A binder for the bacterial TusE/DsrC/DsvC family sulfur relay protein must cover a chemically mixed surface. Across helices and loops, aromatic and aliphatic side chains lie beside charged groups and exposed backbone. The problem is to bury the nonpolar parts without leaving polar groups unpartnered. All structures and binding outcomes here are computed predictions, not measurements.

Target sequence: MAVIEYQGVSVAIDDDGYLAEPENWNEDVARAISENEGVGELTGDMMDVINFMRSYYKNYHSFPILNAVCKNVHQPQECVNEEFIDPLSAWKIAGLANPGEEVVSYLKR

Starting minibinder: QQQLSSQQQQQLVKELKKEAKKIYKEAKSPEEFAKAGLAVMIMYEQQLKAGNDDLLDELEEEHEKLGKKFAERAKAAEAKAAAIKAAKQ

Structure prediction before any mutation:
């Protein structure tokens, strides 16, 4: 367990970089995680993706098809891969739980 | 690389739906439901990347339908587990 400090916000993450207490997520937490992941500044387009993924998970308890995310937020295809290091980084920034090794391996591609 | 005929696409979707239901039926806890949904998403993504990207809307619609159905079960399981935990305290 580690604590990241960014712009006055302290965020507890586990050893694999996932938010330790998902209920504490907010946009400032997301920015701290993004810095920890090496993704950098979160733009409005990136936040639209993150917020859609969080809403989708709340409603369906699953990860949406990636280009369906882009279609729904009115961005070009491959928006997740182009705006984030990989889809896994977007998942972590969204404050969602560790999805397991098989899914992690897929999302890093 | 190779595009499928309309009949082949319909058969593929039918087989994917069957496998998705199997994956979800094996899940028994809230965590397993979340992992099942991600596994189904991965299965659909692999088909889209294999040259079946025409199926995006149909597969996302099916993904949402099954996700909603099993999310209700996951929410019920979470509520039951929370009630049991509260009763112990």
């Amino acid at each position: 367990m580690a604590v990241i400090e960014y712009q006055g916000v302290s965020v507890a993450i586990d050893d694999d970089g996932y938010l330790a207490e998902p209920e504490n997520w907010n946009e400032d937490v997301a920015r701290a995680i993004s810095e920890n992941e090496g993704v950098g500044e979160l733009t409005g387009d990136m936040m639209d993706v993150i917020n859609f993924m969080r809403s989708y998970y709340k409603n369906y308890h699953s990860f949406p098809i990636l280009n369906a995310v882009c279609k729904n937020v009115h961005q070009p295809q491959e928006c997740v891969n182009e705006e984030f290091i990989d889809p896994l980084s977007a998942w972590k920034i969204a404050g969602l739980a560790n999805p397991g090794e098989e899914v992690v391996s897929y999302l890093k591609r | 690389q190779q595009q499928l005929s309309s009949q082949q696409q319909q058969q593929l979707v039918k087989e994917l739906k069957k496998e998705a239901k199997k994956i979800y039926k094996e899940a028994k806890s809230p965590e397993e439901f979340a992992k099942a949904g991600l596994a189904v998403m991965i299965m659909y993504e692999q088909q889209l990347k294999a040259g079946n990207d025409d199926l995006l809307d149909e597969l996302e619609e099916e993904h949402e339908k099954l996700g909603k159905k099993f999310a209700e079960r996951a929410k019920a399981a979470e509520a039951k587990a929370a009630a049991i935990k509260a009763a112990k305290q």

The minibinder meets the target through its second and third helices. Each candidate is made from, and compared with, the current lead, initially this starting design.

## Candidate 1

F33Y/L48Y/A71V/E78Y alters both helices. Binder Ala71 rests against target Tyr60 and His61, Phe33 and Glu78 graze target His61, and Leu48 grazes target Ile65. Predicted affinity is much lower, and the model finds no reliable complex. Added bulk may crowd the interface, but no single substitution can be blamed.

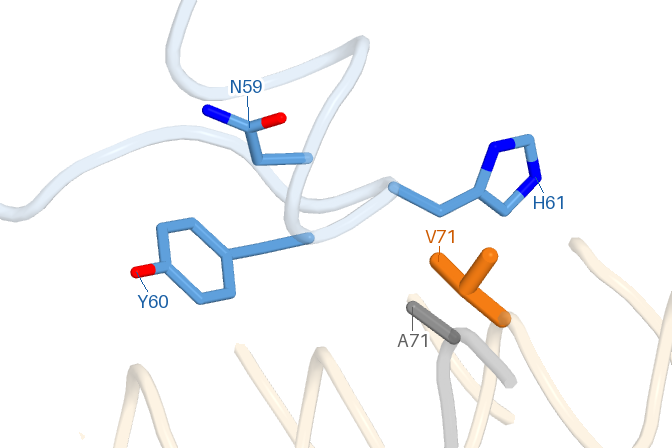
A71V beside target Asn59, Tyr60 and His61, with the old side chain gray, the new one orange and target residues blue. These views use one predicted model apiece and draw its polar contacts as dashes; the text follows the consensus of the predictions, so the two can differ.

## Candidate 2

Y44I replaces a helix 2 tyrosine that lies against target Ile65. The candidate ranks far lower, with no dependable binding mode. Isoleucine is hydrophobic, but its shorter, branched shape probably cannot cover Ile65 as the ring does.

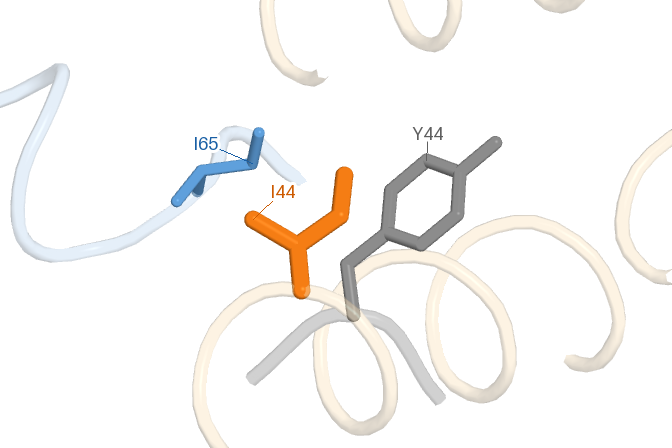
Y44I with target Ile65.

## Candidate 3

M41R changes the helix 2 methionine touching target Phe63 and Ile65. The design is predicted to bind much worse and cannot be placed with confidence. Burying a charge against these nonpolar side chains is likely costly.

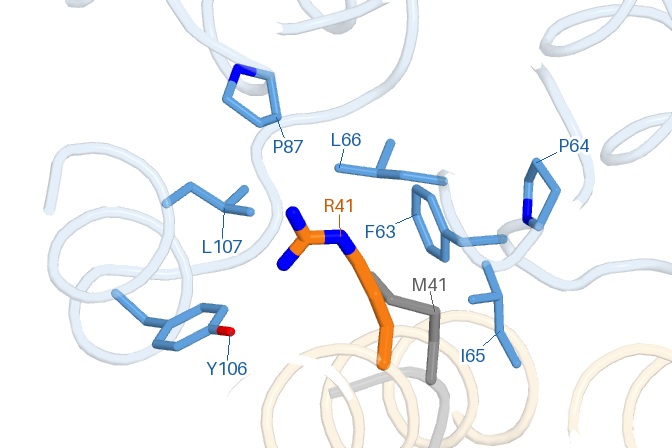
M41R amid target residues including Phe63, Ile65 and Leu66.

## Candidate 4

E45P removes a helix 2 glutamate that contacts target Ile65, Leu66 and Tyr106 and hydrogen-bonds to the Leu66 backbone. The modelled interaction gets far weaker, leaving the pose uncertain. Proline cannot supply that side-chain hydrogen bond and probably distorts the helix.

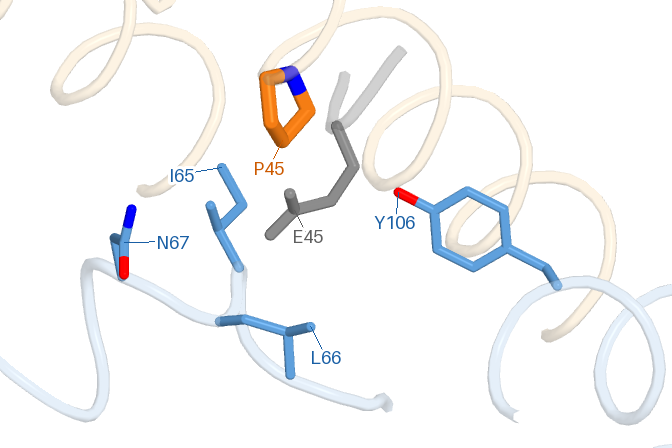
E45P laid onto the earlier design's pose, near target Ile65, Leu66, Asn67 and Tyr106.

## Candidate 5

F70Y adds a hydroxyl to a helix 3 residue with no persistent target contact. The ranking is essentially unchanged, and the starting design stays the lead. The tyrosine also makes no lasting contact, which likely explains the indifference.

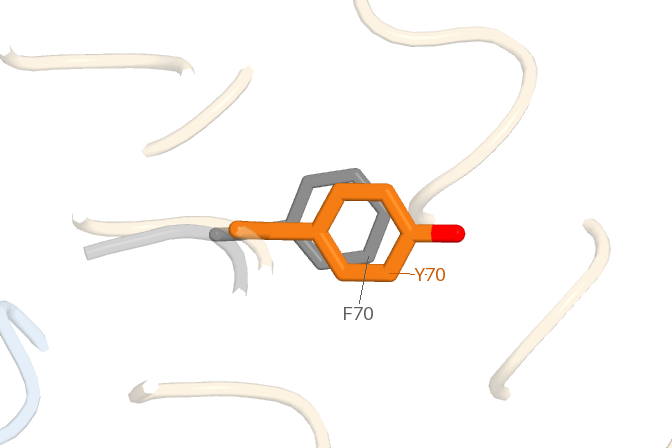
F70Y, with no target residue close enough to draw.

## Candidate 6

In K49L/E60A, the outgoing Lys49 only brushes target Tyr106. Glu60, on helix 3, touches target Tyr56 and Ala68 and hydrogen-bonds to Tyr56 and the Ile65 backbone. By the model, this candidate is far less likely to bind, and no trustworthy pose emerges. Losing the glutamate's polar contacts is a plausible cause, although K49L may contribute.

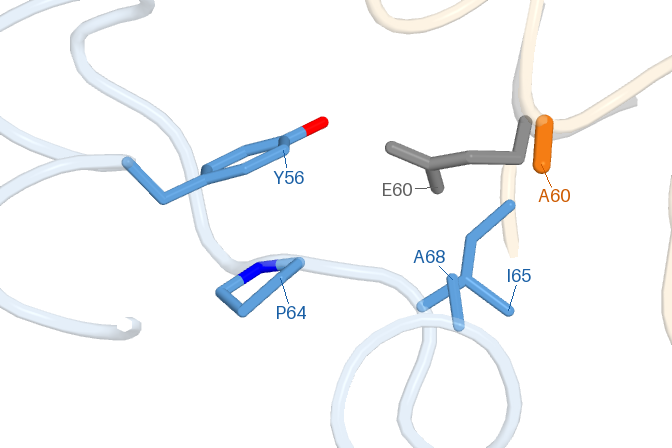
E60A with target Tyr56, Pro64, Ile65 and Ala68.

## Candidate 7

F33Y is now tested alone, at a helix 2 position that skims target His61. Predicted affinity is about the same, so the lead is unchanged. Tyrosine makes the same marginal contact, suggesting that it does not by itself explain candidate 1.

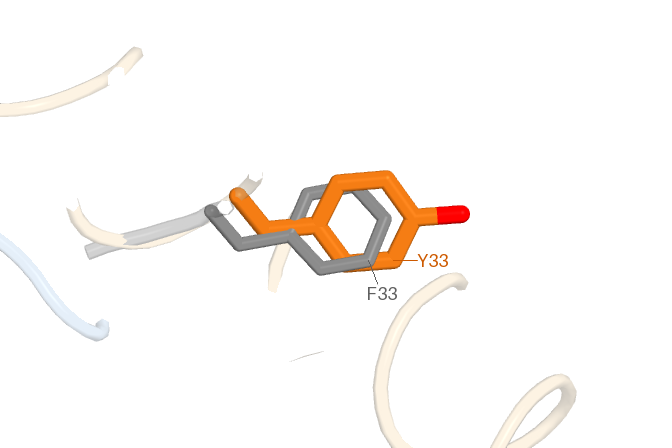
F33Y, with no target residue within drawing range.

## Candidate 8

L38G/A39K/I42V/E45Q reworks helix 2. Leu38 sits against target Phe63, Trp91, Pro99 and Val103, while Ala39 has no regular partner. Ile42 meets target Val103 and Tyr106, and Glu45 holds the target Leu66 backbone. The modelled interaction gets much stronger, and this becomes the current lead.

Gly38 only grazes target Val103, Lys39 reaches target Glu102, and Val42 keeps the isoleucine's partners. Gln45 retains the backbone hydrogen bond and adds one to target Asn67. Elsewhere, binder Met41 gains target Val103, and binder His63 picks up target Ile65 as binder Leu56 loses it. Smaller side chains may let the helix seat differently, and a neutral amide may tolerate burial better than a carboxylate, but these effects are not separated.

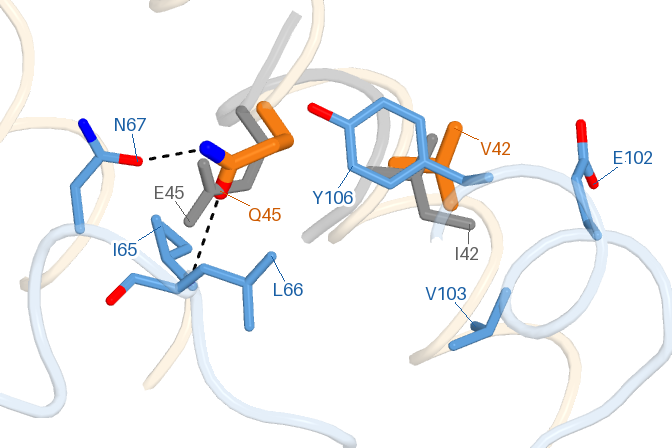
E45Q and I42V with target Ile65, Leu66, Asn67, Glu102, Val103 and Tyr106.

## Candidate 9

A74E puts an acid in place of a helix 3 alanine that touches target His61. The candidate ranks lower. Glu74 has no stable target contact, suggesting that a small nonpolar group fits against this ring better than a long, charged one.

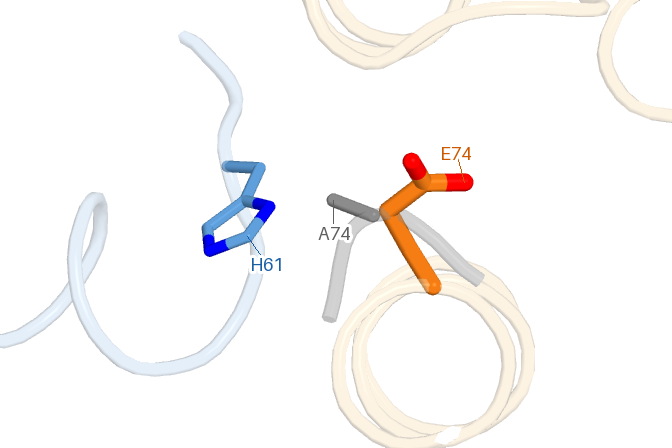
A74E with target His61.

## Candidate 10

E60Q/K68E changes charges on helix 3. In the current lead, Glu60 touches target Ala68, forms a salt bridge with target Lys71 and hydrogen-bonds to target Asn72. Lys68 lies along target Tyr60. Predicted affinity is far lower.

Gln60 instead hydrogen-bonds to target Tyr56 and the Ile65 backbone, while Glu68 still touches target Tyr60. Binder Met41, Gln45 and His63 each lose some packing. The missing salt bridge may be responsible, though the charge reversal at binder position 68 could also matter.

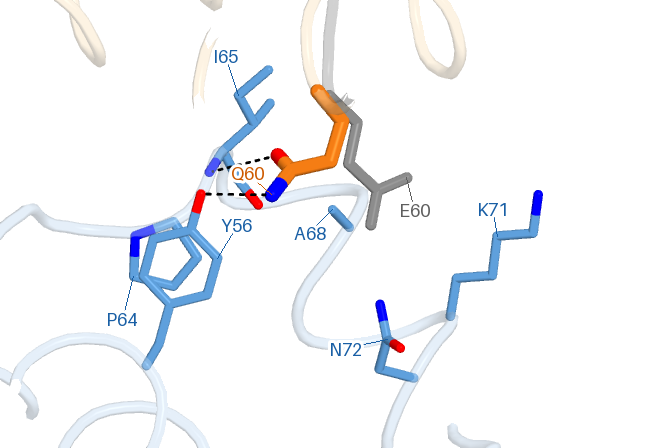
E60Q among target residues including Tyr56, Ile65, Lys71 and Asn72.

## Candidate 11

G38L/Q45E restores starting residues while keeping Lys39 and Val42. Gly38 has only slight contact with target Val103, whereas Gln45 engages target Leu66, Asn67 and Tyr106. This candidate is predicted to bind much worse.

Leu38 recovers its hydrophobic partners, yet binder Met41 and Val42 both lose target Val103. Glu45 keeps the backbone hydrogen bond but not Asn67 or Tyr106. The gain in candidate 8 therefore appears to need Gly38, Gln45 or both, and a well-packed leucine does not guarantee a better interface.

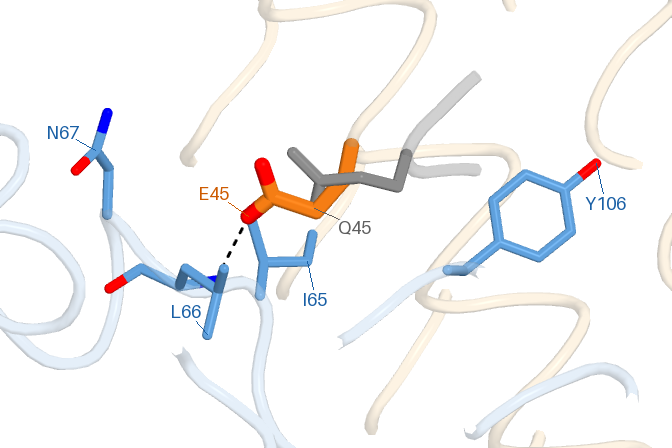
Q45E with target Ile65, Leu66, Asn67 and Tyr106.

## Candidate 12

A34S adds a hydroxyl to a helix 2 alanine resting on target Tyr57. The design ranks higher and becomes the current lead. Ser34 only lightly contacts target Tyr57, His61 and Pro99, and binder Gln45 loses its packing against target Leu66. These contacts do not explain the gain.

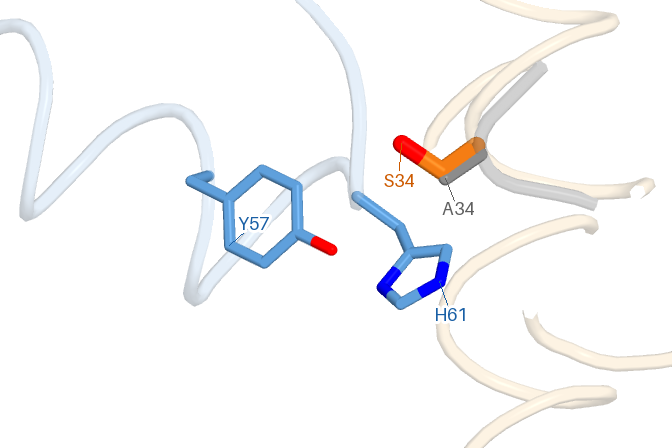
A34S with target Tyr57 and His61.

## Candidate 13

P30D/Q46E alters helix 2, where the Pro30 backbone hydrogen-bonds to target His61 and Gln46 leans on target Tyr106. Predicted affinity is higher, and both substitutions are carried forward.

Asp30 makes no consistent contact, while Glu46 keeps Tyr106 and adds a salt bridge to target Arg109. Binder Gln45 and Glu78 gain hydrogen bonds to target Tyr106 and Tyr57, respectively, and binder Lys75 meets target His61. The new charge pair is a plausible reason, but an effect of Asp30 cannot be excluded.

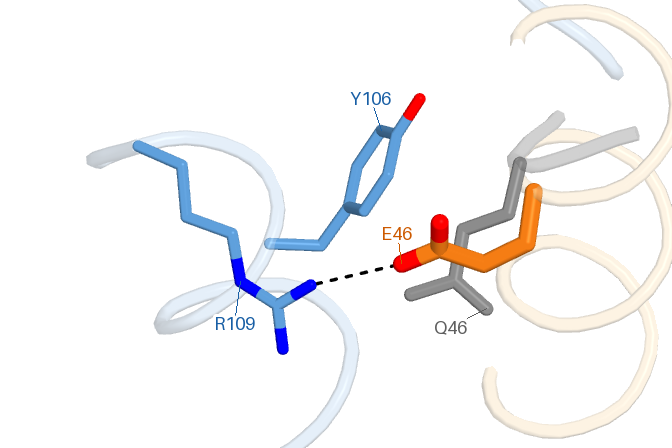
Q46E with target Tyr106 and Arg109.

## Candidate 14

L56I swaps isomers at a helix 3 position touching target Asn67 and Ala68. The modelled interaction is comparable, and the current lead stands. Ile56 keeps only Asn67, and binder Glu60 loses its salt bridge. New hydrogen bonds to target Ser62 and the Asn98 backbone may compensate.

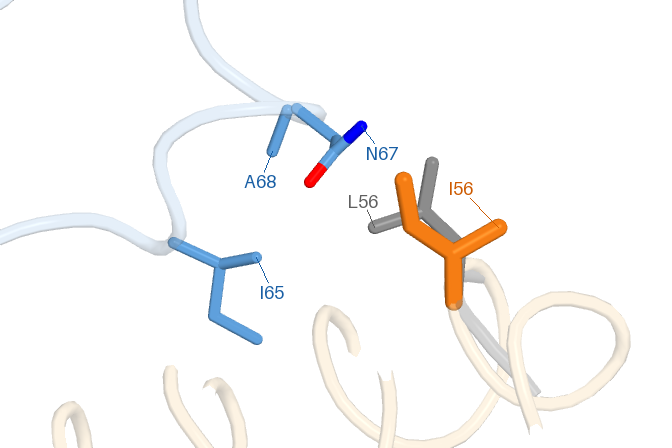
L56I with target Ile65, Asn67 and Ala68.

## Candidate 15

V42W/Y44F/Q45I/E60N changes the middle of the interface. Val42 contacts target Glu102, Val103 and Tyr106, and Tyr44 covers target Ile65. Gln45 hydrogen-bonds to target Leu66 and Tyr106, while Glu60 pairs with target Lys71 and Asn72. The candidate ranks far lower, without a credible docked structure. Crowding by tryptophan and lost polar contacts could both contribute.

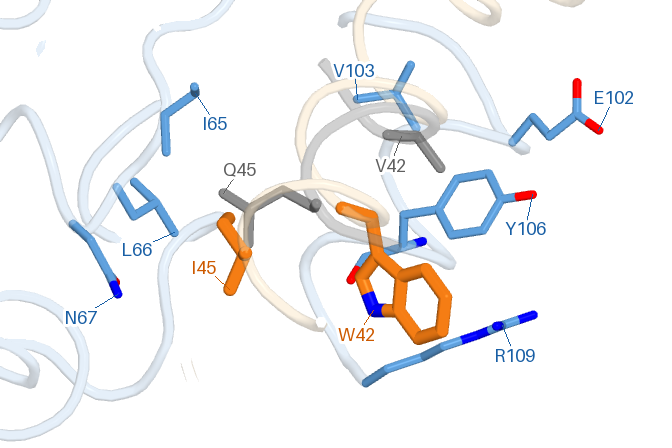
Q45I and V42W with target residues including Leu66, Glu102, Val103 and Tyr106.

## Candidate 16

Q45W places an indole where glutamine hydrogen-bonds to target Tyr106 and the Leu66 backbone. By the model, binding is much less likely. Trp45 contacts target Leu66, Tyr106 and Leu107 but makes neither hydrogen bond. Binder Glu60 also loses its salt bridge, and binder His63 its hydrogen bond to the target Phe63 backbone. The added nonpolar surface apparently does not repay these losses.

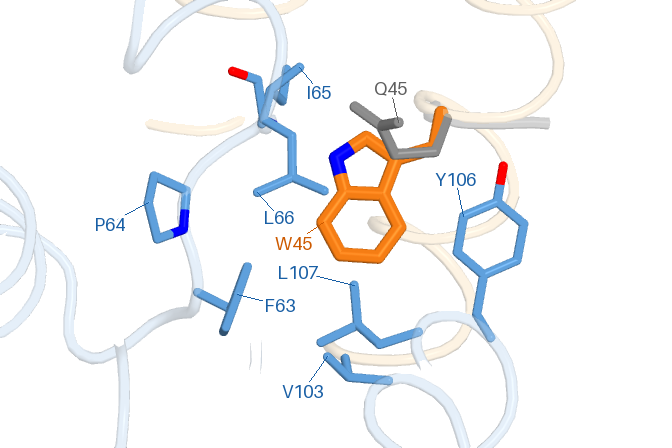
Q45W amid target residues including Leu66, Tyr106 and Leu107.

## What the predictions favor

The best design is candidate 13, carrying P30D/A34S/L38G/A39K/I42V/E45Q/Q46E. It ranks far higher than the start, and its interface is modelled with confidence.

Final sequence: QQQLSSQQQQQLVKELKKEAKKIYKEAKSDEEFSKAGGKVMVMYQEQLKAGNDDLLDELEEEHEKLGKKFAERAKAAEAKAAAIKAAKQ

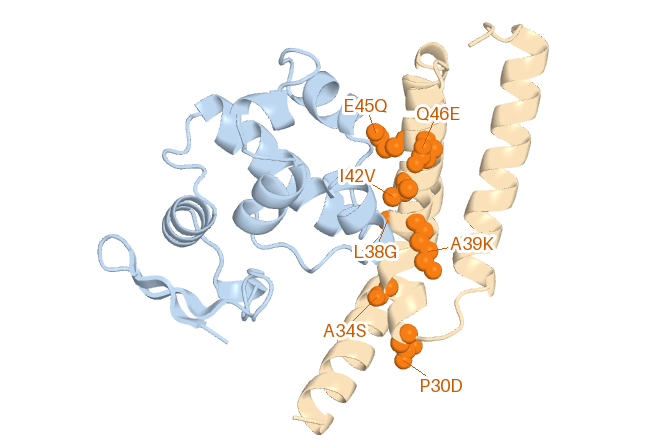
The final complex, with the target pale blue, the binder pale orange and side chains that differ from the start as orange spheres.

On binder helix 2, the predictions favor a nonpolar Met41 against target Phe63, Ile65 and Val103, and an aromatic Tyr44 over Ile65. Position 45 prefers glutamine, which hydrogen-bonds to target Tyr106 and the Leu66 backbone. Compact Gly38 and Val42 accompany it in the best design, though neither is tested alone. Around this core, binder Lys39 and Glu46 complement target Glu102 and Arg109.

On binder helix 3, acidic Asp57 and Glu60 face target Lys71. Every candidate replacing Glu60 ranks far lower, although each carries other substitutions too. Binder His63 hydrogen-bonds to the target Phe63 backbone, and alanine suits binder position 74 beside target His61. Binder positions 33, 56 and 70 tolerate the conservative changes tried.

The predictions argue against arginine at binder position 41, isoleucine at 44, proline or tryptophan at 45, and glutamate at 74. Overall, they favor a closely fitted nonpolar core, with partners for the target's exposed backbone and matching charges around the rim.